Editing an antibody Fv against a Sulfurospirillum Mrr domain protein

The site posed a mixed chemical problem: leucines, isoleucines and aromatic rings that favor burial lay among charged and amide groups that need water or a polar partner. It belonged to a type IV restriction endonuclease Mrr domain-containing protein from an unclassified Sulfurospirillum. All structures were generated by a model, and the binding effects were predicted from them rather than measured.

Target: MADLKYIVEFMSSKGKIFKSSQKIDLNLLQSRKKLDVFICVDLKGFYNIIFHTNQKSRITLASIDSIFELENKIIAHQKHNNKFKYLLISQAALCSKAKDILKQRGWRVYNDLV

Starting Fv: VH: QVQLVQSGAEVKKPGSSVKVSCKASGGSLSNYIVSWVRQAPGQGLEWMGWIIPLLNLTNYAQKFQGRVIITADESSNTAYMELNSLKSEDTAVYYCAKTEDSAFDVSDKSRNYALAIWGQGTMVTVSS VL: DIVLTQTPLSLPVSLGDQASISCRSSQSVLHSDGNTYFHWYLQKPGQSPKLLIYKASNRFSGVPDRFSGSGSGTDFTLKISRVEAEDLGVYFCSQATQGMRITFGAGTKLELK

The two are predicted to dock like this:
């Protein structure tokens, strides 16, 4: 499982520094998904919504549909602002359709193989 | 210590709307869960909904879905509850209340969701 | 929604008595994260509610140790070992288990005989 320290250190290793970082409580989103979700504000003031999955099996369309469901709950009241950036950190490979959909939406995907 | 101070009492006609404010002092509301709870005269407590101001994330009780709008203004450190299409049965004291701990960064073991800090209440009277 | 049933609705006492208030939920309030999101509040006459016990058995800051909470799952009890005048008022049980969607019991009025 990814805690906040792990996510901050991993993203720092990729050259991303945050001025604030918080882990989102999924119960407040009424979710039992085995995902970790973080909201991290970078130095330019953009909100980075970071999803981390510890799923070992290949990331499928169903996997990313679950992620999009949570994304929608987080940004339900967003007011026409492009301040949000979306990142997925995954140990497992993504199927080609899942990868293409994330790329078309402007998501960044990172691999955190041990 | 955080204190919640609410706007003053209001008298409204049926069919109108009311917007109650809840201003925090001694700490920011942004990372906390702010609930609205009402109490009709001589009756029990009824949860209306909550907001996490930082995310503008809301959750409404089913009974009030479509009539209640909960908002927050981070610059003034104030939460608001607006109730539309008022009826005489909406006559009540309206409370804001917040959690003591952040909605975030709380370990699973210490998370409690309890409403630790309450405003003084705002009487809203709906009469023809 | 999780329904909370408090008993009794009225509890007449003499000062110095032990008092016991029960609350039963329509379904478990133990969350899969291991927390029991069940709380007790006291509303004294003319005042806002105040948190008394959180997560079934933990006294909130400043709450006297004559108050104790117990129970798990669906059945919960609040006990006052020796009732004092300042304890009079209405006691509400509450749960916030699923998404912090709060429900309250109907309340128990602790009052002098």
């Amino acid at each position: 499982m990814a805690d906040l320290k792990y996510i901050v250190e991993f993203m720092s290793s990729k050259g991303k520094i945050f001025k604030s970082s918080q882990k989102i409580d999924l119960n407040l989103l009424q979710s039992r998904k085995k995902l970790d979700v973080f909201i991290c504000v970078d130095l330019k003031g953009f909100y980075n919504i970071i999803f981390h999955t510890n799923q070992k099996s290949r990331i499928t369309l169903a996997s990313i549909d679950s992620i999009f469901e949570l994304e929608n709950k987080i940004i339900a009241h967003q007011k026409h602002n492009n301040k949000f950036k979306y990142l997925l950190i995954s140990q497992a490979a993504l199927c080609s359709k899942a990868k293409d959909i994330l790329k078309q939406r402007g998501w960044r995907v990172y691999n955190d193989l041990v | 210590q955080v204190q919640l101070v609410q706007s003053g009492a209001e008298v409204k006609k049926p069919g109108s709307s009311v917007k109650v404010s809840c201003k925090a002092s001694g700490g920011s509301l942004s990372n906390y869960i702010v609930s609205w709870v009402r109490q009709a005269p001589g009756q029990g407590l009824e949860w209306m909904g909550w907001i996490i101001p930082l995310l503008n994330l809301t959750n409404y009780a089913q009974k009030f879905q479509g009539r209640v709008i909960i908002t927050a203004d981070e610059s003034s450190n104030t939460a608001y509850m607006e109730l539309n299409s008022l009826k005489s049965e909406d006559t009540a004291v309206y409370y804001c209340a917040k959690t003591e701990d952040s909605a975030f960064d709380v370990s699973d073991k210490s998370r409690n969701y309890a409403l630790a800090i309450w405003g003084q209440g705002t009487m809203v009277t709906v009469s023809s | 929604d999780i329904v909370l049933t408090q008993t009794p609705l009225s509890l007449p006492v003499s000062l110095g008595d032990q008092a016991s208030i029960s609350c039963r939920s329509s379904q478990s309030v133990l969350h899969s994260d291991g927390n029991t999101y069940f709380h007790w509040y006291l509303q004294k006459p003319g005042q806002s509610p105040k948190l008394l016990i959180y997560k079934a058995s933990n006294r909130f800051s400043g709450v006297p140790d004559r108050f104790s909470g117990s129970g798990s799952g669906t059945d919960f009890t609040l006990k006052i070992s020796r009732v004092e005048a300042e304890d009079l008022g209405v006691y509400f049980c509450s749960q916030a288990t699923q998404g912090m969607r709060i429900t309250f019991g109907a309340g128990t009025k602790l009052e002098l005989k």

Numbering is sequential along each chain. Binder residues carry VH or VL, and unprefixed residues are the target's. Initially, VH I33, VH W50 and VH Y113 surrounded L28, VH R111 formed a salt bridge with D25, and VL met N27. Each step was compared with the reference, the best design up to that point.

Step 1, VH N31K, outperformed the starting design in silico and became the reference. The asparagine had only grazed Q22, whereas the longer lysine lay against it and formed a hydrogen bond. CDR-H3 also gained backbone hydrogen bonds with K23 and D25, while VL loosened its hold on N27, so the benefit may have been partly indirect.

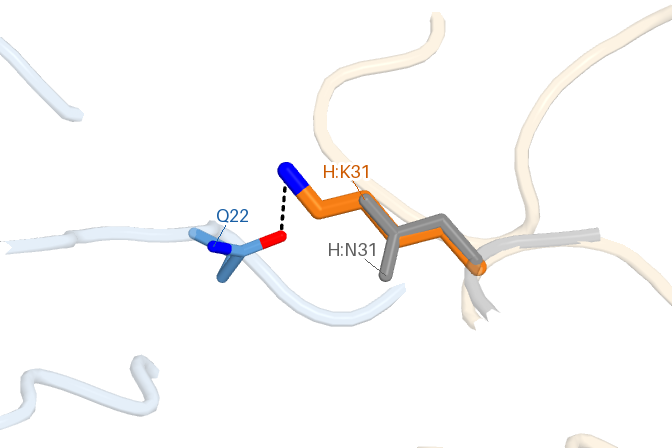
VH N31K beside Q22, with the old side chain gray, the new one orange and the target blue. These views use one predicted model apiece and draw its polar contacts as dashes; only those that persist from model to model count as bonds in the text.

In step 2, VH I33M underperformed the reference in silico by a wide margin. The branched isoleucine had rested against L28. The methionine variant could not be placed reliably, so no new contacts were available to explain the drop.

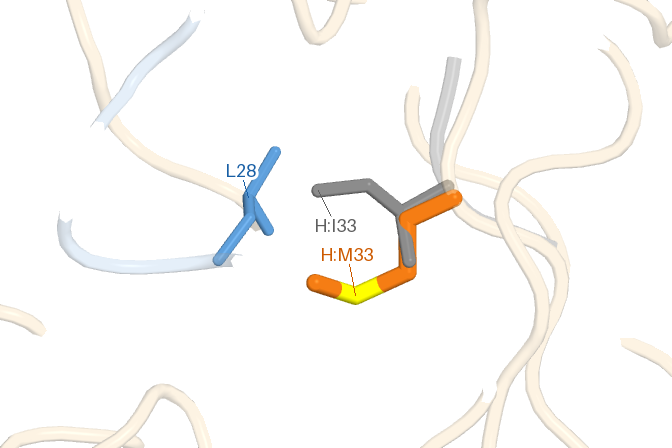
VH I33M with target L28.

Step 3 introduced VH N56L/L57F, which outperformed in silico and was kept. VH L57 had contacted L29; the phenylalanine also reached I74, H77, Q78 and F84, plausibly burying more nonpolar surface. VH L56 gave up the asparagine's hydrogen bond to the H77 backbone, but VH T58 gained a backbone bond there. The VH K31 hydrogen bond to Q22 disappeared. Neither edit could be credited alone.

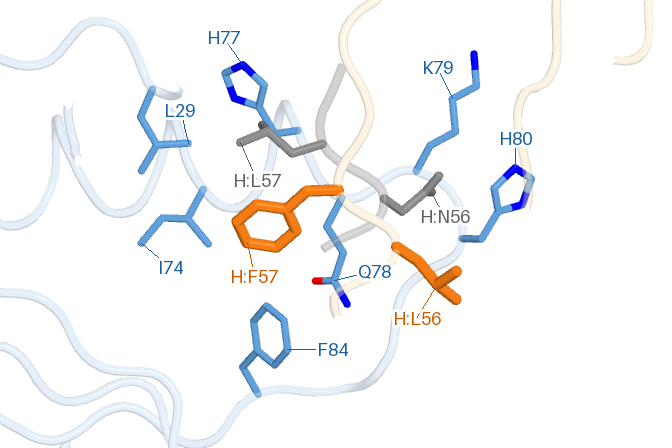
VH N56L/L57F among L29, I74, H77, Q78, K79, H80 and F84.

Step 4 combined VH Y113E/VL Y37L and greatly underperformed in silico. VH Y113 had hydrogen-bonded to D25 and covered L28; the glutamate merely brushed K97 in a shifted pose. VL L37 lost the tyrosine's faint contact with N27, and other packing on L28 and L29 came apart. Repulsion from D25 may have contributed, though the edits were not separated.

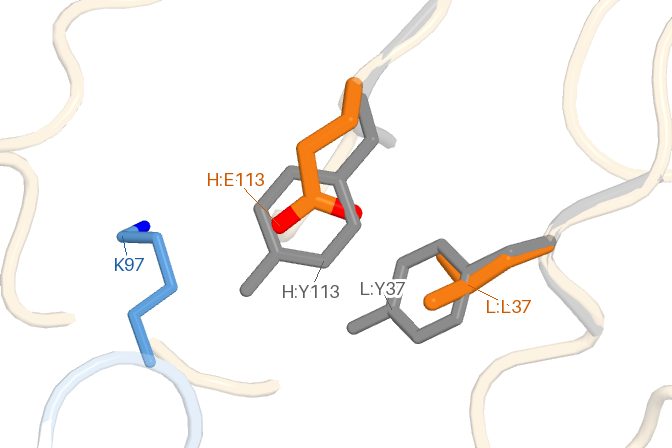
VH Y113E/VL Y37L with K97, the old binder laid onto the new pose.

With VL D33N, step 5 was about level with the reference in silico and was not adopted. The aspartate's hydrogen bond to N27 faded to a glancing contact. Packing was gained on I39 and L28 and lost on L29 and F84, changes that may have offset one another.

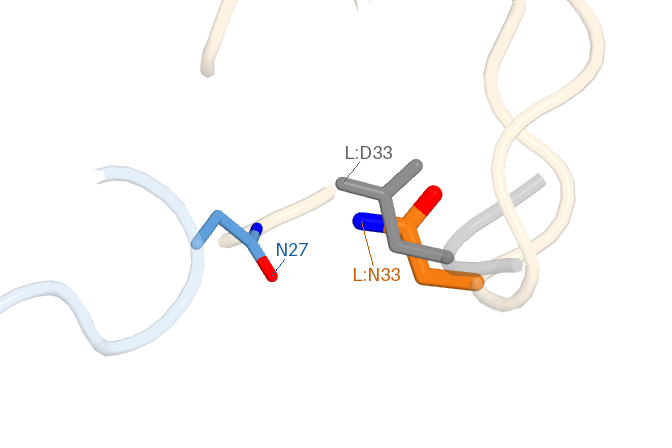
VL D33N with target N27.

Step 6, VL Y37P, underperformed severely in silico. The tyrosine had only skimmed N27, and proline made no lasting contact, a small direct loss for so large an effect. However, VH Y113 left L28 and VH D105 lost a hydrogen bond to K23, suggesting that the tyrosine had supported CDR-H3 or that proline distorted the backbone.

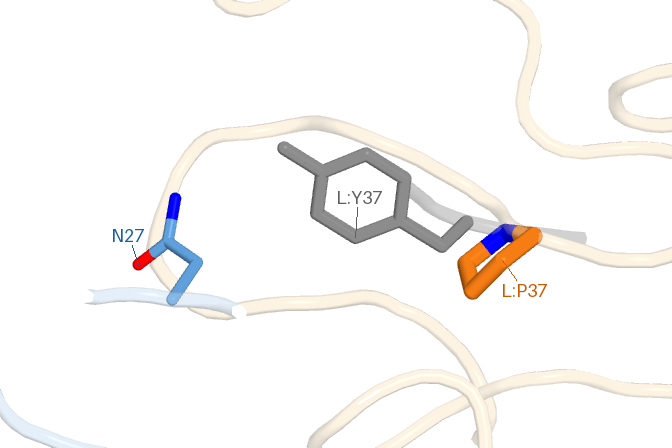
VL Y37P with target N27.

In step 7, VH F104Q/R111N heavily underperformed in silico. The phenylalanine had lain against Q22, while the glutamine hardly reached L4. VH N111 hydrogen-bonded to D25 but, being neutral, could not reproduce the arginine's salt bridge. Losing the ring, the charge or both could have been responsible.

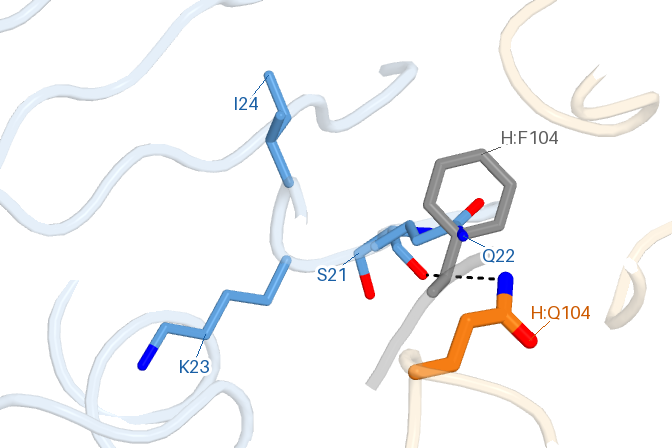
VH F104Q with S21, Q22, K23 and I24.

Step 8, VH D105Y, outperformed in silico and was carried forward. The backbone pairing with K23 survived, while the aspartate's additional hydrogen bond gave way to tyrosine packing against K23 and D25. The ring probably covered this strand edge better, and it removed a negative charge near D25. VH L56 also gained a backbone bond with K79.

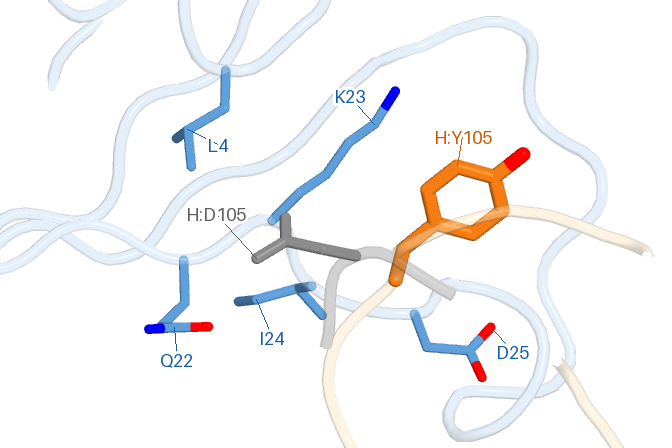
VH D105Y with L4, Q22, K23, I24 and D25.

VH Y113R, in step 9, underperformed the new reference in silico. Arginine found a hydrogen bond to N27 but replaced neither the bond to D25 nor the packing on L28. Tyrosine seemed better suited to serving an acidic and a nonpolar neighbor at once.

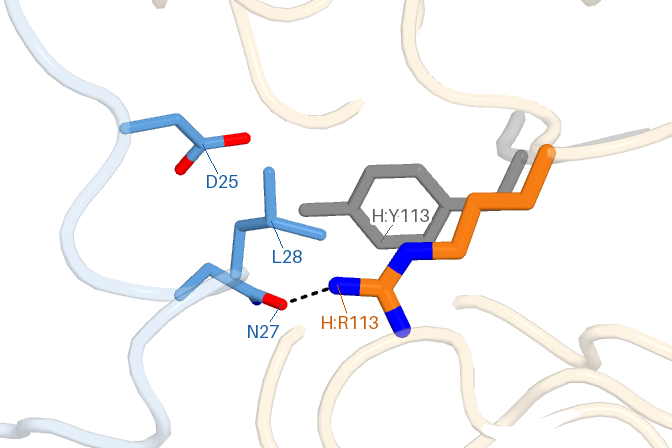
VH Y113R with D25, N27 and L28.

Step 10 tried VH I52Y, which underperformed sharply in silico. Unlike the isoleucine, which scarcely met L28, tyrosine pressed against it and hydrogen-bonded to the D25 backbone. Yet CDR-H2 lost its backbone bonds with H77 and K79 and its packing on F84. The larger ring apparently gained local contacts at the expense of the rest of its loop.

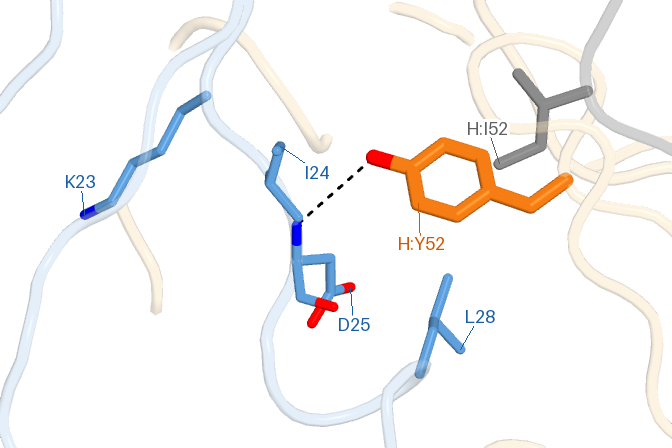
VH I52Y with K23, I24, D25 and L28.

In step 11, VH L54F/T58G outperformed in silico and became the reference. Leucine had only grazed Q22 and Y47; phenylalanine settled onto the nonpolar strand surface of I39, V41 and Y47, and its backbone hydrogen-bonded to Y47. VH G58 preserved the backbone bond with H77, and VH Y60 gained contact with K79. Both added burial and glycine's flexibility may have helped.

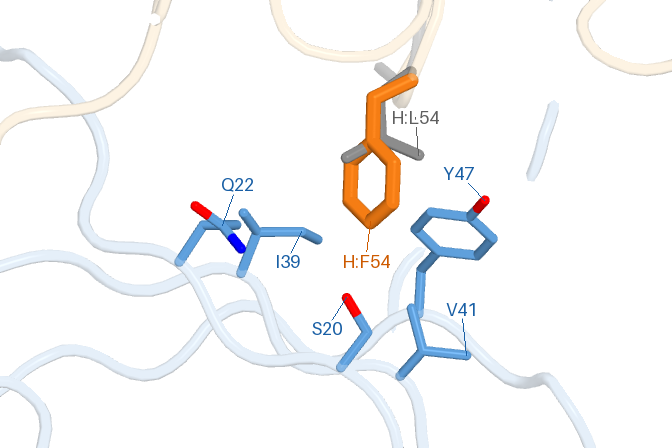
VH L54F with S20, Q22, I39, V41 and Y47.

Step 12 paired VH W50V/VL S32G and underperformed in silico. Tryptophan had spanned L28 and H77, and the small valine held neither, although VL M100 picked up contacts with both. VL G32 touched R32 as faintly as serine had. The contacts pointed toward the missing indole, but no variant isolated it.

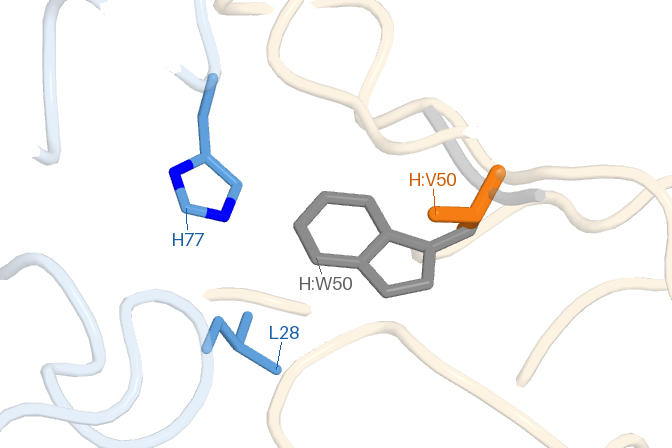
VH W50V with L28 and H77.

At step 13, VH L56N/G58A underperformed the reference in silico. Asparagine returned to H77, replacing the leucine's packing on H80 and backbone bond with K79. VH A58 lost the backbone bond with H77, and the neighboring phenylalanines lost V41 and I74. This suggested that the pair had changed how the whole loop sat.

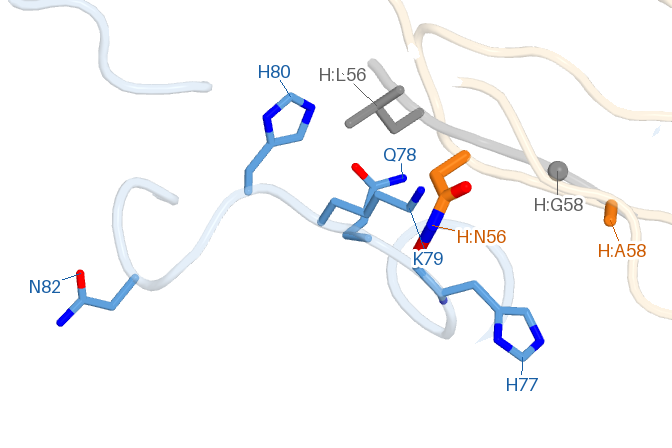
VH L56N/G58A with H77, Q78, K79, H80 and N82.

Step 14, VH A103H, underperformed in silico. Alanine had sat at the margin of D25 and L28, and histidine found no stable partner. VH F54 lost I39 and V41, and VH K31 lost Q22, so accommodating the larger side chain may have disturbed packing elsewhere.

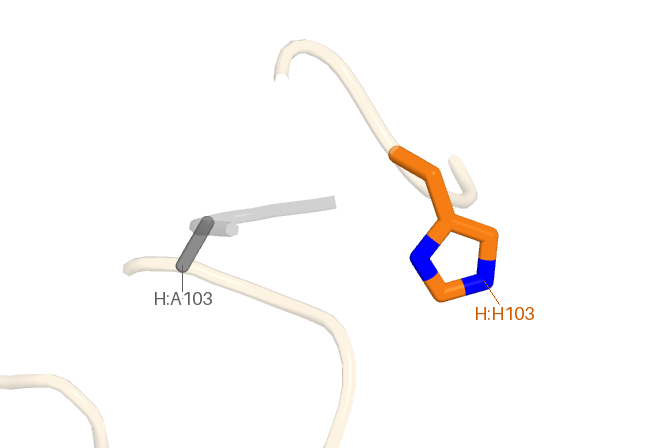
VH A103H, with the old binder laid onto the new pose.

In step 15, VH L55R/G58R underperformed in silico. VH R55 kept the leucine's contact with I39, added Y47, H80 and F84, and hydrogen-bonded to the N82 backbone. VH R58 retained the H77 bond and reached K79. However, VH F54 lost V41 and its bond to Y47, and VH L56 lost its bond with K79. Those losses, or the cost of placing charge against nonpolar surface, may have outweighed the gains.

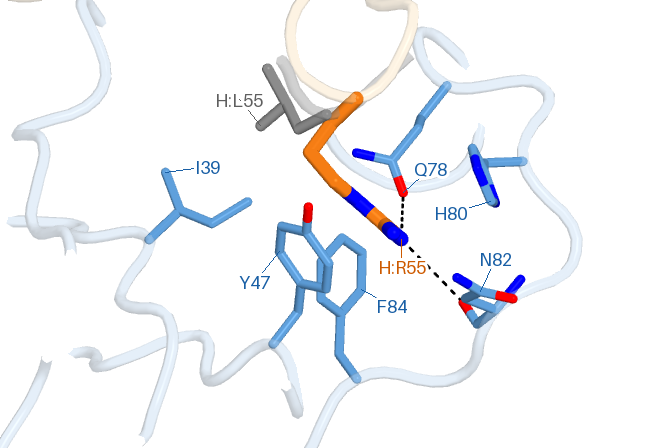
VH L55R with I39, Y47, Q78, H80, N82 and F84.

Step 16 combined VH Y113D/VL D33N and underperformed in silico. The short aspartate engaged neither D25 nor L28, and VL N33 lost the hydrogen bond to N27. Because the VL edit alone had been roughly neutral on an earlier reference, removing the tyrosine was the likelier cause.

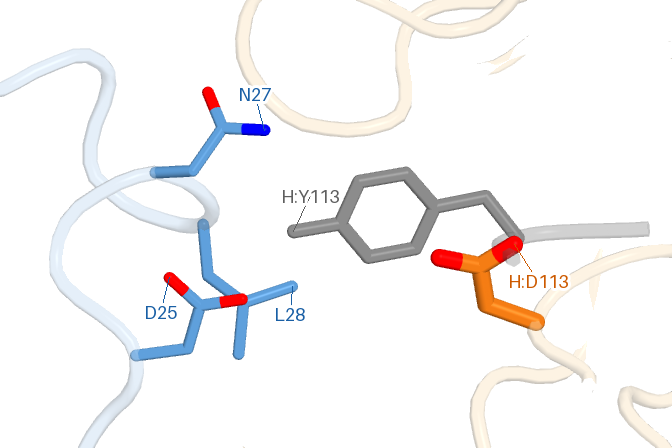
VH Y113D with D25, N27 and L28.

The best design was therefore the reference from step 11, carrying VH N31K/L54F/N56L/L57F/T58G/D105Y with VL unchanged. It far outperformed the start in silico, and its interface was predicted with confidence.

Final Fv: VH: QVQLVQSGAEVKKPGSSVKVSCKASGGSLSKYIVSWVRQAPGQGLEWMGWIIPFLLFGNYAQKFQGRVIITADESSNTAYMELNSLKSEDTAVYYCAKTEDSAFYVSDKSRNYALAIWGQGTMVTVSS VL: DIVLTQTPLSLPVSLGDQASISCRSSQSVLHSDGNTYFHWYLQKPGQSPKLLIYKASNRFSGVPDRFSGSGSGTDFTLKISRVEAEDLGVYFCSQATQGMRITFGAGTKLELK

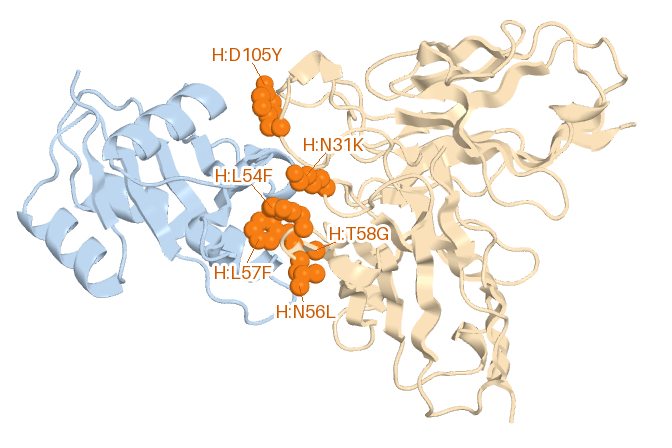
The final complex, with the target pale blue, the binder pale orange and side chains that differ from the start as orange spheres.

Overall, the predictions favored a nonpolar, aromatic CDR-H2: VH F54 on I39, V41 and Y47, VH F57 among L29, I74 and F84, and VH L56 and VH G58 pairing with the backbone at K79 and H77. Around L28 they favored branched VH I33, broad VH W50, and VH Y113, which also bonded to D25. Along Q22 to D25, the preferred design used the reach of VH K31, the rings of VH F104 and VH Y105, and the positive charge of VH R111. The predictions disfavored charged replacements for VH Y113, proline in place of VL Y37, bulkier rings in place of VH I52 or VH A103, and the arginine pair in CDR-H2. Extra contacts did not improve predicted binding when they came at the cost of that loop's backbone pairing.